The target is a TetR family transcriptional regulator from Actinomycetes.

Target sequence: MPRTVDEAAHARRRDEFLDAAQQLIETKGYEQMSIQDVLNEAGASRGAFYHYYGSKQELLSAVVDRFGQALASVLEPIVSDPDLSALDKLREVFAELAARKDQQRDMLVHTLRVWYSDGNVRVRQKARVGIIDRLTRLLQTIIAQGMREGAFEVSDPTMTSRVLATLIQDLNDDLADHFFAYQAGAVDMAAMERTVVAYTGAFERILGLPTGSVVLDMATLRAWFDPL

Starting minibinder sequence: MSKEEKLEEIRRKYFERSRELAEKAKRLGAPKFAEYALEVAEEGDDFYFSRGLAVYFLMSASLSEEDMRELAWQNYEIYREAKKALEELER

Predicted complex (target, then binder):
Amino acid sequence: MPRTVDEAAHARRRDEFLDAAQQLIETKGYEQMSIQDVLNEAGASRGAFYHYYGSKQELLSAVVDRFGQALASVLEPIVSDPDLSALDKLREVFAELAARKDQQRDMLVHTLRVWYSDGNVRVRQKARVGIIDRLTRLLQTIIAQGMREGAFEVSDPTMTSRVLATLIQDLNDDLADHFFAYQAGAVDMAAMERTVVAYTGAFERILGLPTGSVVLDMATLRAWFDPL
Amino acid sequence: MSKEEKLEEIRRKYFERSRELAEKAKRLGAPKFAEYALEVAEEGDDFYFSRGLAVYFLMSASLSEEDMRELAWQNYEIYREAKKALEELER
Repeated sequence: MPRTVDEAAHARRRDEFLDAAQQLIETKGYEQMSIQDVLNEAGASRGAFYHYYGSKQELLSAVVDRFGQALASVLEPIVSDPDLSALDKLREVFAELAARKDQQRDMLVHTLRVWYSDGNVRVRQKARVGIIDRLTRLLQTIIAQGMREGAFEVSDPTMTSRVLATLIQDLNDDLADHFFAYQAGAVDMAAMERTVVAYTGAFERILGLPTGSVVLDMATLRAWFDPL
Repeated sequence: MSKEEKLEEIRRKYFERSRELAEKAKRLGAPKFAEYALEVAEEGDDFYFSRGLAVYFLMSASLSEEDMRELAWQNYEIYREAKKALEELER
């Protein structure tokens, strides 16, 4: 369906409020963010805001939806690649979700610290629901392929996909917890490594895969924790 | 052609594609994604293939769903084609 000029302008204004909210969530946190903060950041009037959003909570939902769309956009090409086996697709999904680079680390650490602060508990919980829903659907496609290939041994693909999606999200949260604990001197690198091995082992057991089938790049994770 | 010469040819090809993607990202209003793509192109083969920051930089820009999908698909295509070329070189 073609977009009209009025629809494009409407979408642009809606996106400006989303951009403002996203920046504020990343800098001061959702609980401390006010609608006035959003107006100041977007350079907009209160009347203009209420034309697009009925509340701060509606704005939060829209920010979470945008994150989910970006995640789906990055993962969709992997799931759709006809040249990859199901196991290779799973490995690529893990690589995409886990990879981080040293050059952007300081900025990402600041963003992660605010994201995991108490001021973002509600945002994280709403995001978790959306992430698990999207990962479940993507994993269903991968698992169905793996069953057709004879590579995965799964009795209930639908519920297994959801279980794996929750484990992926929990691993990501646990790695963030380990990272901040490591920076505070409360845990060592081995604690992070044991967590990764436990999660990848769980994936292997759930899918009926040999030990060593699911691997995260441990060298990259170590460098993230302790850059030189 | 030597293995080293073939590697240099692969790097030039996918560096130019990454530059084109960066120019497109700028036009679409994703300058952080564009800057990242150029840094990947300059640092070497391993970074060309990293996609771990794509989610962060796509959500950090004011992009429509269509534009997000377009940038993500093109980034993946560069990564997969480069990876296949490098794998063929090792045979």

All structures here are computer models, and every effect on binding is predicted from them rather than measured.

## Round 1

Three binder substitutions enter together: phenylalanine 57 to isoleucine and methionine 59 to isoleucine in helix 3, and methionine 68 to alanine in helix 4. Phe57 rests on target Gln104, Met59 meets target Gln22 and Phe67, and Met68 covers target Arg66, Gln69 and Ala70.

In terms of predicted binding, the trio is a large step backward from the starting design, which remains the current lead. Neither isoleucine holds a contact, Ala68 only grazes target Ser73, and the binder shifts. Losing so much packing at once is the likely cause.

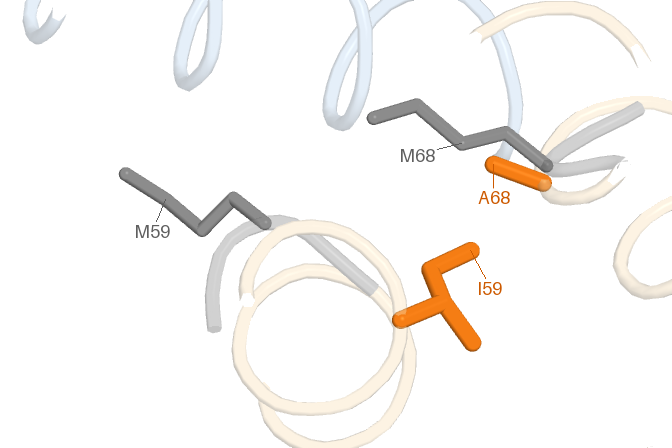
Substitutions at 59 and 68 with the old binder overlaid on the new pose, old side chains gray and new ones orange; target residues, blue in close-ups, are too distant to appear. Each close-up shows one of several predicted models, with close polar atoms joined by dashes; the text goes by what most predictions agree on, which may be fewer bonds.

## Round 2

Helix 3 takes arginine 51 to leucine, glycine 52 to alanine and methionine 59 to alanine. Arg51 forms salt bridges with target Glu92 and Glu96, Gly52 skims Glu96, and Met59 lies against target Phe67.

The predicted affinity exceeds that of the current lead, and all three are carried forward. Leu51 settles against target Val74, Leu75 and Leu97. Ala59 packs on target Arg66 and Phe67, with a backbone hydrogen bond to Arg66, while Ala52 has no lasting contact. Burying leucine in a hydrophobic patch plausibly outweighs the lost salt bridges, though no substitution is tested alone.

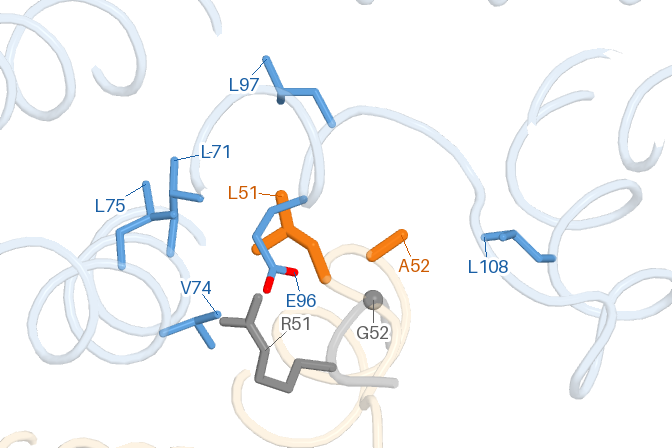
Leu51 and Ala52 near target Val74, Leu75, Glu96 and Leu97, with the old binder overlaid on the new pose.

## Round 3

The substitutions are glutamate 43 to arginine in helix 2, serine 64 to glutamate in a loop, and tryptophan 73 to histidine in helix 4. Glu43 brushes target Lys101, Ser64 has no regular partner, and Trp73 covers target Glu76, Pro77 and Ser80.

Together they are predicted to weaken binding greatly and are dropped. Glu64 gains a salt bridge to target Arg3, but Arg43 and His73 make only glancing contacts. Binder Tyr48 and Lys84 also lose their partners, so the cost may be spread across the interface.

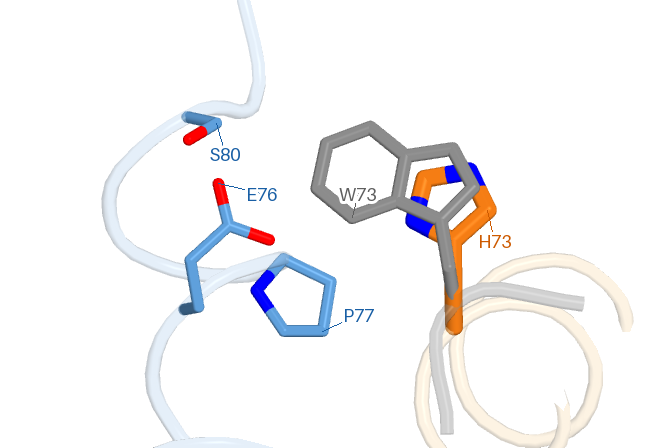
Tryptophan 73 to histidine, beside target Glu76, Pro77 and Ser80.

## Round 4

This round pairs tyrosine 48 to leucine, in a loop, with alanine 54 to tryptophan, in helix 3. Tyr48 leans on target Arg100, and Ala54 on target Val74.

For modelled binding, the pair is a major step backward, and the current lead stays. Leu48 finds no partner. Trp54 reaches only Val74, which binder Ala72 no longer touches, suggesting that the large ring crowds this spot.

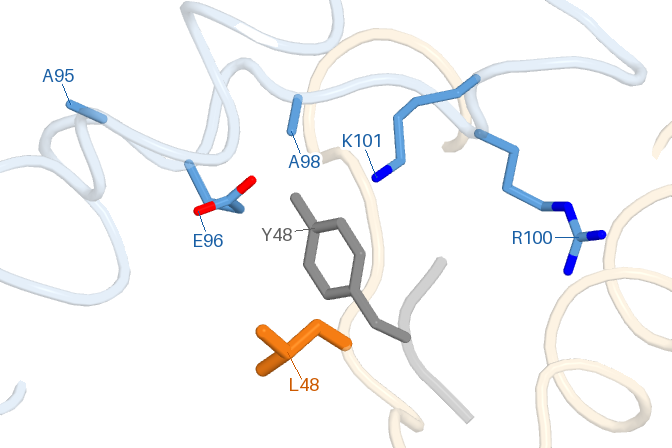
Tyrosine 48 to leucine, near target Ala95, Glu96 and Arg100.

## Round 5

Helix 4 receives glutamate 65 to threonine and lysine 84 to arginine. Glu65 lightly touches target Gln69 and Ser73, while Lys84 forms a salt bridge with target Asp83.

The computed affinity trails that of the current lead by far, and neither is kept. The model cannot place this binder reliably, so there are no contacts to explain the result.

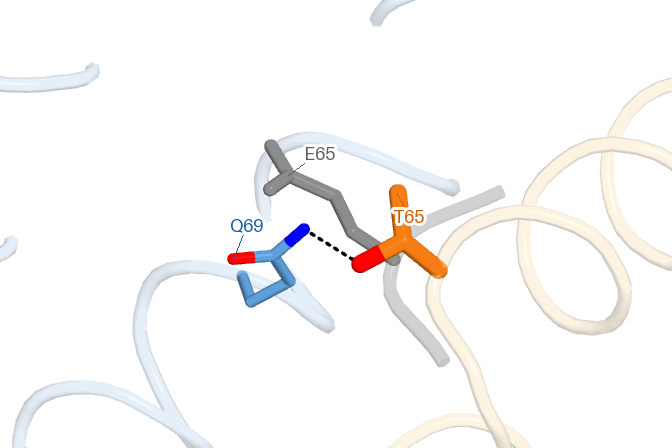
Glutamate 65 to threonine, with target Gln69.

## Round 6

The substitutions are tyrosine 48 to arginine and tryptophan 73 to arginine. Tyr48 packs against target Arg100, and Trp73 against target Glu76, Pro77 and Ser80.

The pair strengthens predicted binding, and both join the current lead. Arg48 lies on target Ala95 and Ala99, while Arg73 just reaches Pro77. Binder Glu39 gains packing on target Gln103, and binder Tyr56 on target Phe67. These additions may explain the gain, and positive charge may suit the nearby target glutamates, although neither arginine forms a salt bridge.

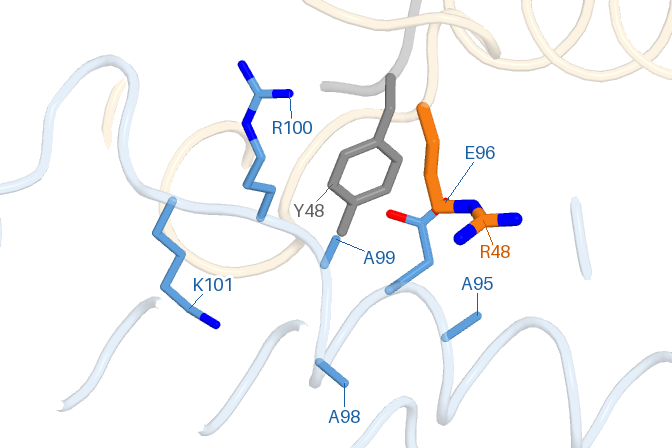
Tyrosine 48 to arginine, among target Ala95, Glu96, Ala99 and Arg100.

## Round 7

Arginine 48 to phenylalanine comes with leucine 53 to aspartate in helix 3. Arg48 contacts target Ala95 and Ala99, and Leu53 nestles among target Lys101, Gln104 and Leu108.

In predicted binding, this is a long step backward, and both are discarded. Phe48 moves to target Ala98, Asp53 forms a salt bridge with target Arg100, and binder Tyr56 leaves target Phe67 and Met107. One charge pair probably cannot replace that much hydrophobic packing.

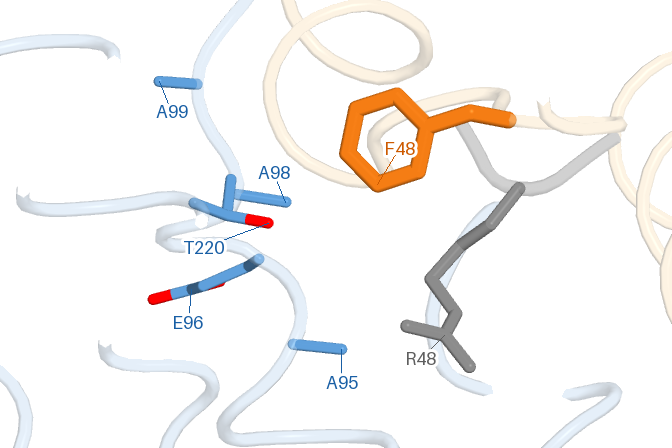
Arginine 48 to phenylalanine, near target Ala95, Ala98 and Ala99.

## Round 8

Helix 3 takes phenylalanine 57 to alanine and alanine 59 to glycine. Phe57 lies on target Gln104 and Met107, and Ala59 on target Arg66 and Phe67.

The expected affinity trails that of the current lead, which stands. Ala57 falls out of contact, and Gly59 has only a backbone hydrogen bond to target Gln22. Both surrender nonpolar surface, and glycine may also loosen the helix.

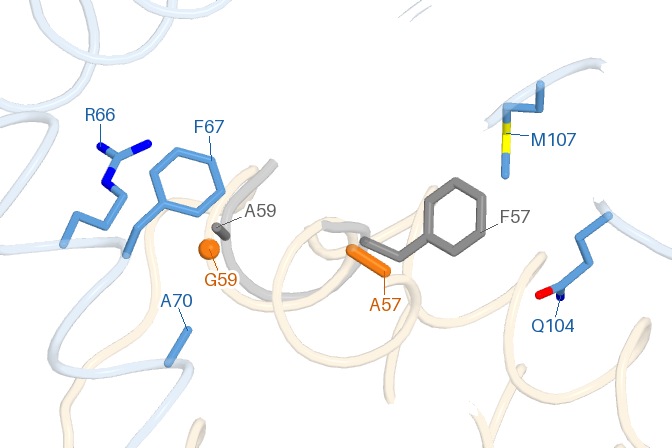
Substitutions to Ala57 and Gly59, with target Arg66, Phe67, Gln104 and Met107.

## Round 9

Two charges are reversed: glutamate 39 to lysine in helix 2 and glutamate 65 to lysine in helix 4. Glu39 packs on target Gln103 and hydrogen-bonds to Gln104, while Glu65 skims target Gln69 and Ser73.

The reversals weaken modelled binding and are left behind. Lys65 now rests on Gln69, but Lys39 hardly reaches Gln103 or Gln104. The missing hydrogen bond may matter, since lysine cannot accept one as glutamate does.

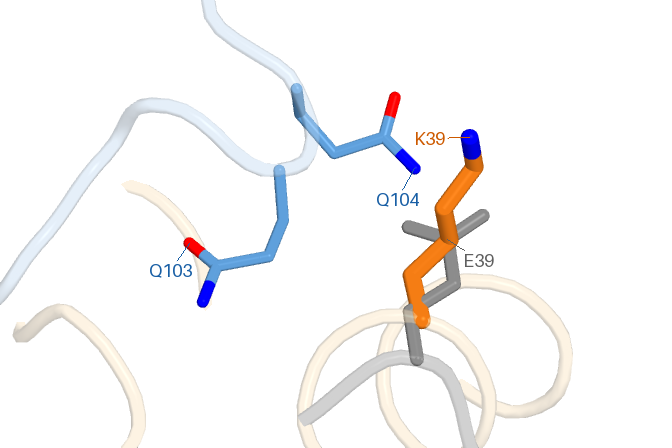
Glutamate 39 to lysine, beside target Gln103 and Gln104.

## Round 10

Leucine 51 to tyrosine is paired with arginine 69 to glutamine in helix 4. Leu51 contacts target Leu71, Val74, Leu75 and Glu96, with a backbone hydrogen bond to the last. Arg69 forms a salt bridge with target Glu76.

For predicted binding, the pair is a large step backward, so the current lead holds. Tyr51 keeps Leu71 and Leu75, reaches target Val93 and hydrogen-bonds to target Asn172, but loses Val74 and Glu96. Gln69 rests on target Ser73 without a salt bridge. Either the ring's bulk or the lost charge could be responsible.

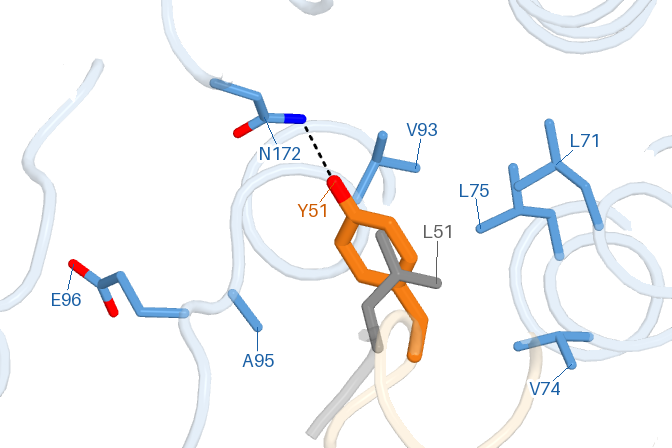
Leucine 51 to tyrosine, among target Leu71, Leu75, Val93 and Asn172.

## Round 11

The substitutions are arginine 48 to isoleucine and leucine 53 to glycine. Arg48 lies along target Ala95 and Ala99, and Leu53 against target Lys101, Gln104 and Leu108.

The predicted affinity falls far below that of the current lead, and neither is retained. Ile48 only brushes target Arg100, and Gly53 holds no contact. Two neighboring patches lose their packing, which likely accounts for the drop.

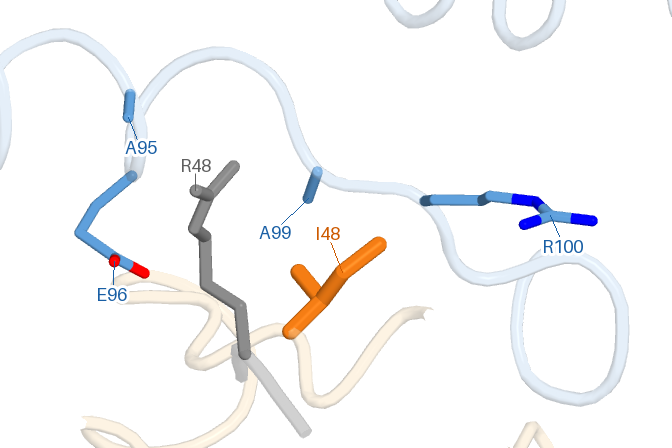
Arginine 48 to isoleucine, near target Ala95, Ala99 and Arg100.

## Round 12

Alanine 59 to leucine accompanies tyrosine 79 to histidine in helix 4. Ala59 sits against target Arg66 and Phe67, and Tyr79 hydrogen-bonds to target Glu92.

The pair sharply weakens computed binding and is set aside. Leu59 adds target Ala70 but loses the backbone hydrogen bond to Arg66, and binder Tyr56 parts from target Glu26 and Phe67. His79 scarcely reaches Glu92. Leucine may wedge helix 3 away, while histidine seems too short.

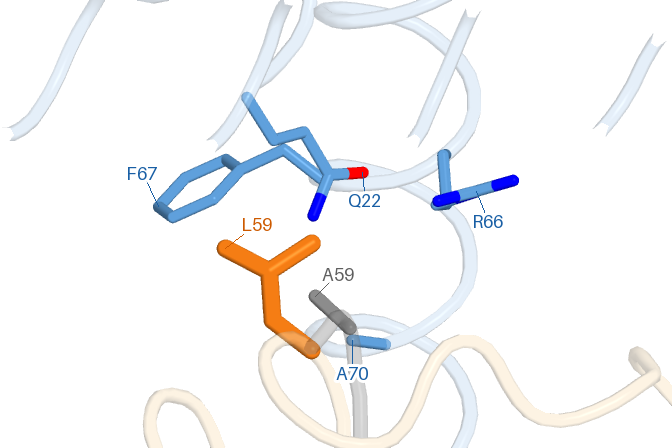
Alanine 59 to leucine, with target Arg66, Phe67 and Ala70.

## Round 13

This round tries glutamate 43 to methionine and leucine 53 to phenylalanine. In the current lead, Glu43 holds target Arg100 through a salt bridge and a backbone hydrogen bond. Leu53 contacts target Lys101, Gln104 and Leu108.

In terms of expected binding, this is a step backward, and neither is adopted. Phe53 keeps all of leucine's partners, whereas Met43 has none. The lost link to Arg100 is the likelier cause.

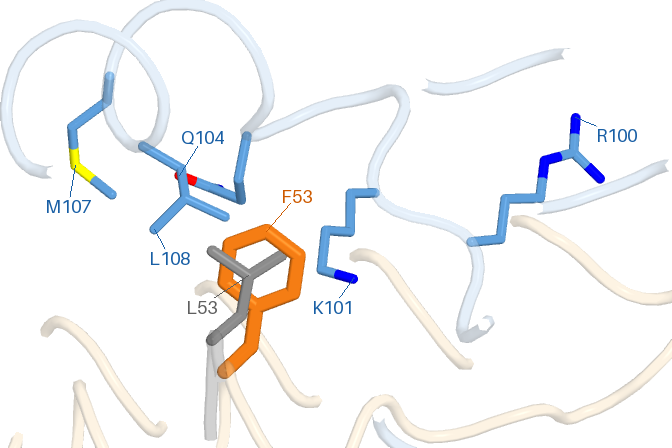
Leucine 53 to phenylalanine, among target Lys101, Gln104 and Leu108.

## Round 14

Helix 3 receives leucine 51 to valine and alanine 59 to histidine. Leu51 fills the patch at target Leu71, Val74 and Leu75, and Ala59 adjoins target Arg66 and Phe67.

The modelled affinity lags far behind that of the current lead, which is kept. No dependable binding arrangement emerges. Valine may underfill its site and histidine overfill its own, but this is conjecture.

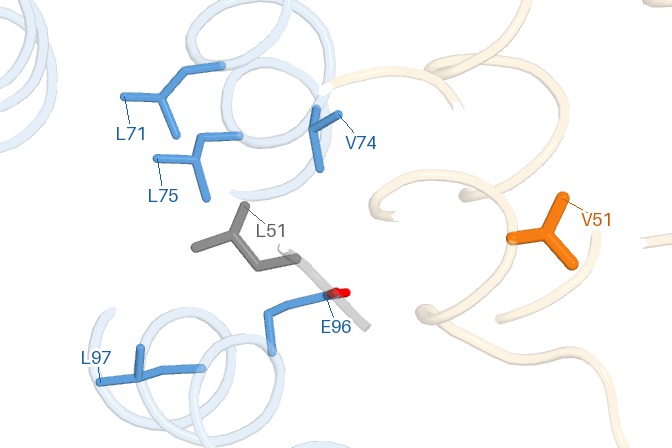
Leucine 51 to valine, overlaid on the earlier design's pose near target Leu71, Val74 and Leu75.

## Round 15

The substitutions are serine 60 to tryptophan in helix 3 and methionine 68 to glutamine in helix 4. Ser60 hydrogen-bonds to target Gln22, and Met68 rests on target Gln69 and Ala70.

They are predicted to weaken binding substantially and go no further. Trp60 spreads over target Gln22, Gln23 and Glu26 without the hydrogen bond, and Gln68 retains only Ala70. A bulky ring probably suits that polar surface poorly, and glutamine offers less nonpolar packing than methionine.

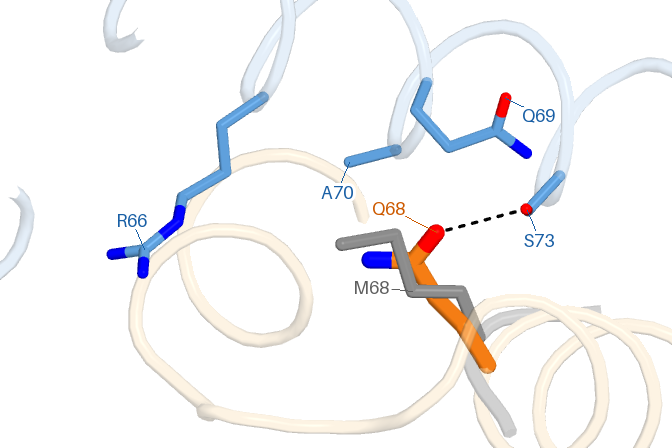
Methionine 68 to glutamine, beside target Gln69 and Ala70.

## Round 16

Arginine 27 to glutamate, in helix 1, joins valine 55 to methionine and alanine 59 to glycine. Arg27 has no steady partner, Val55 packs on target Ala70, Leu71 and Val74, and Ala59 on target Arg66 and Phe67.

For predicted binding, the set is a step backward, and the current lead remains. Glu27 stays out of contact, Met55 loses Val74, and Gly59 merely grazes its neighbors. Looser packing along helix 3 is the likely reason.

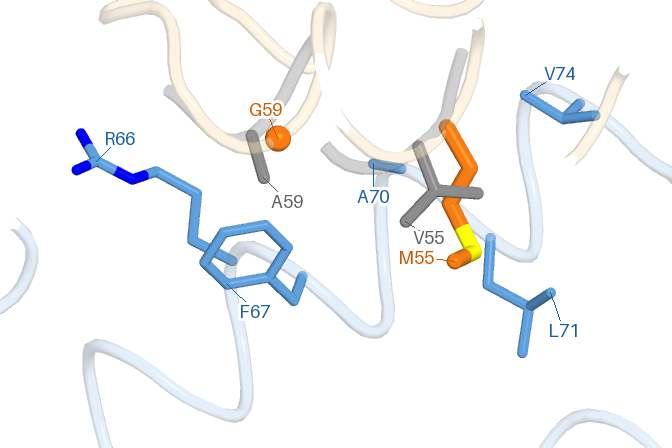
Substitutions to Met55 and Gly59, with target Phe67, Ala70, Leu71 and Val74.

## Round 17

Alanine 59 to arginine is combined with tyrosine 76 to arginine in helix 4. Ala59 contacts target Arg66 and Phe67. Tyr76 lies on target Pro77 and Ile78 and hydrogen-bonds to Asp81.

The computed affinity trails that of the current lead by a wide margin, and both are rejected. The binder's placement is too uncertain to read contacts from, though crowding beside the positively charged Arg66 is one possibility.

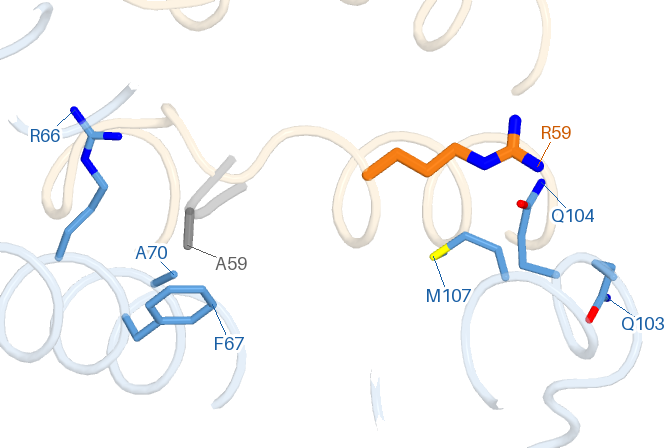
Alanine 59 to arginine, overlaid on the earlier design's pose near target Arg66 and Phe67.

## The final design

The best design comes from round 6 and carries Arg48, Leu51, Ala52, Ala59 and Arg73. Its interface is modelled with confidence, and it is predicted to bind far better than the starting design.

Final sequence: MSKEEKLEEIRRKYFERSRELAEKAKRLGAPKFAEYALEVAEEGDDFRFSLALAVYFLASASLSEEDMRELARQNYEIYREAKKALEELER

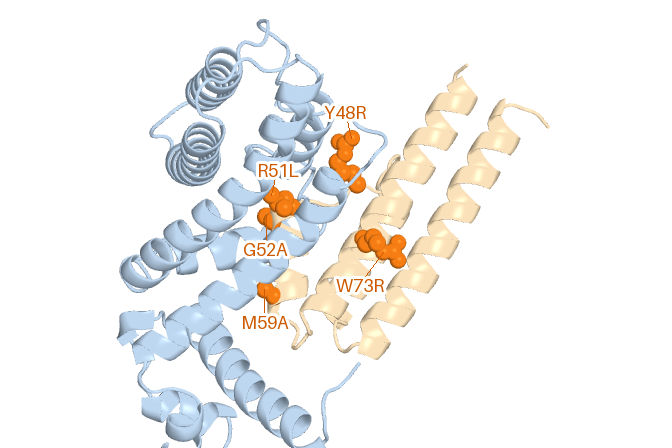
The whole final complex, with the target pale blue, the binder pale orange and side chains that differ from the start as orange spheres.

Since substitutions always come in groups, single-position preferences are inferences. The predictions favor a hydrophobic binder helix 3: Leu51, Ala54 and Val55 on the target patch around Leu71, Val74 and Leu75, a nonpolar residue at 53 against target Leu108, and aromatic Tyr56 and Phe57 near target Met107. Alanine appears the best fit at 59, beside target Arg66 and Phe67. In helix 4, Met68 and Tyr76 extend the packing to target Ala70 and Pro77.

Around this core, the predictions favor arginine at binder 48 and 73 and matched polar partners: binder Glu39 with target Gln104, Glu43 with Arg100, Ser60 with Gln22, Arg69 with Glu76, and Tyr79 with Glu92. They disfavor designs that add bulk at 51, 54, 59 or 60, strip the side chain from 53, 57 or 59, or trade hydrophobic packing for a salt bridge.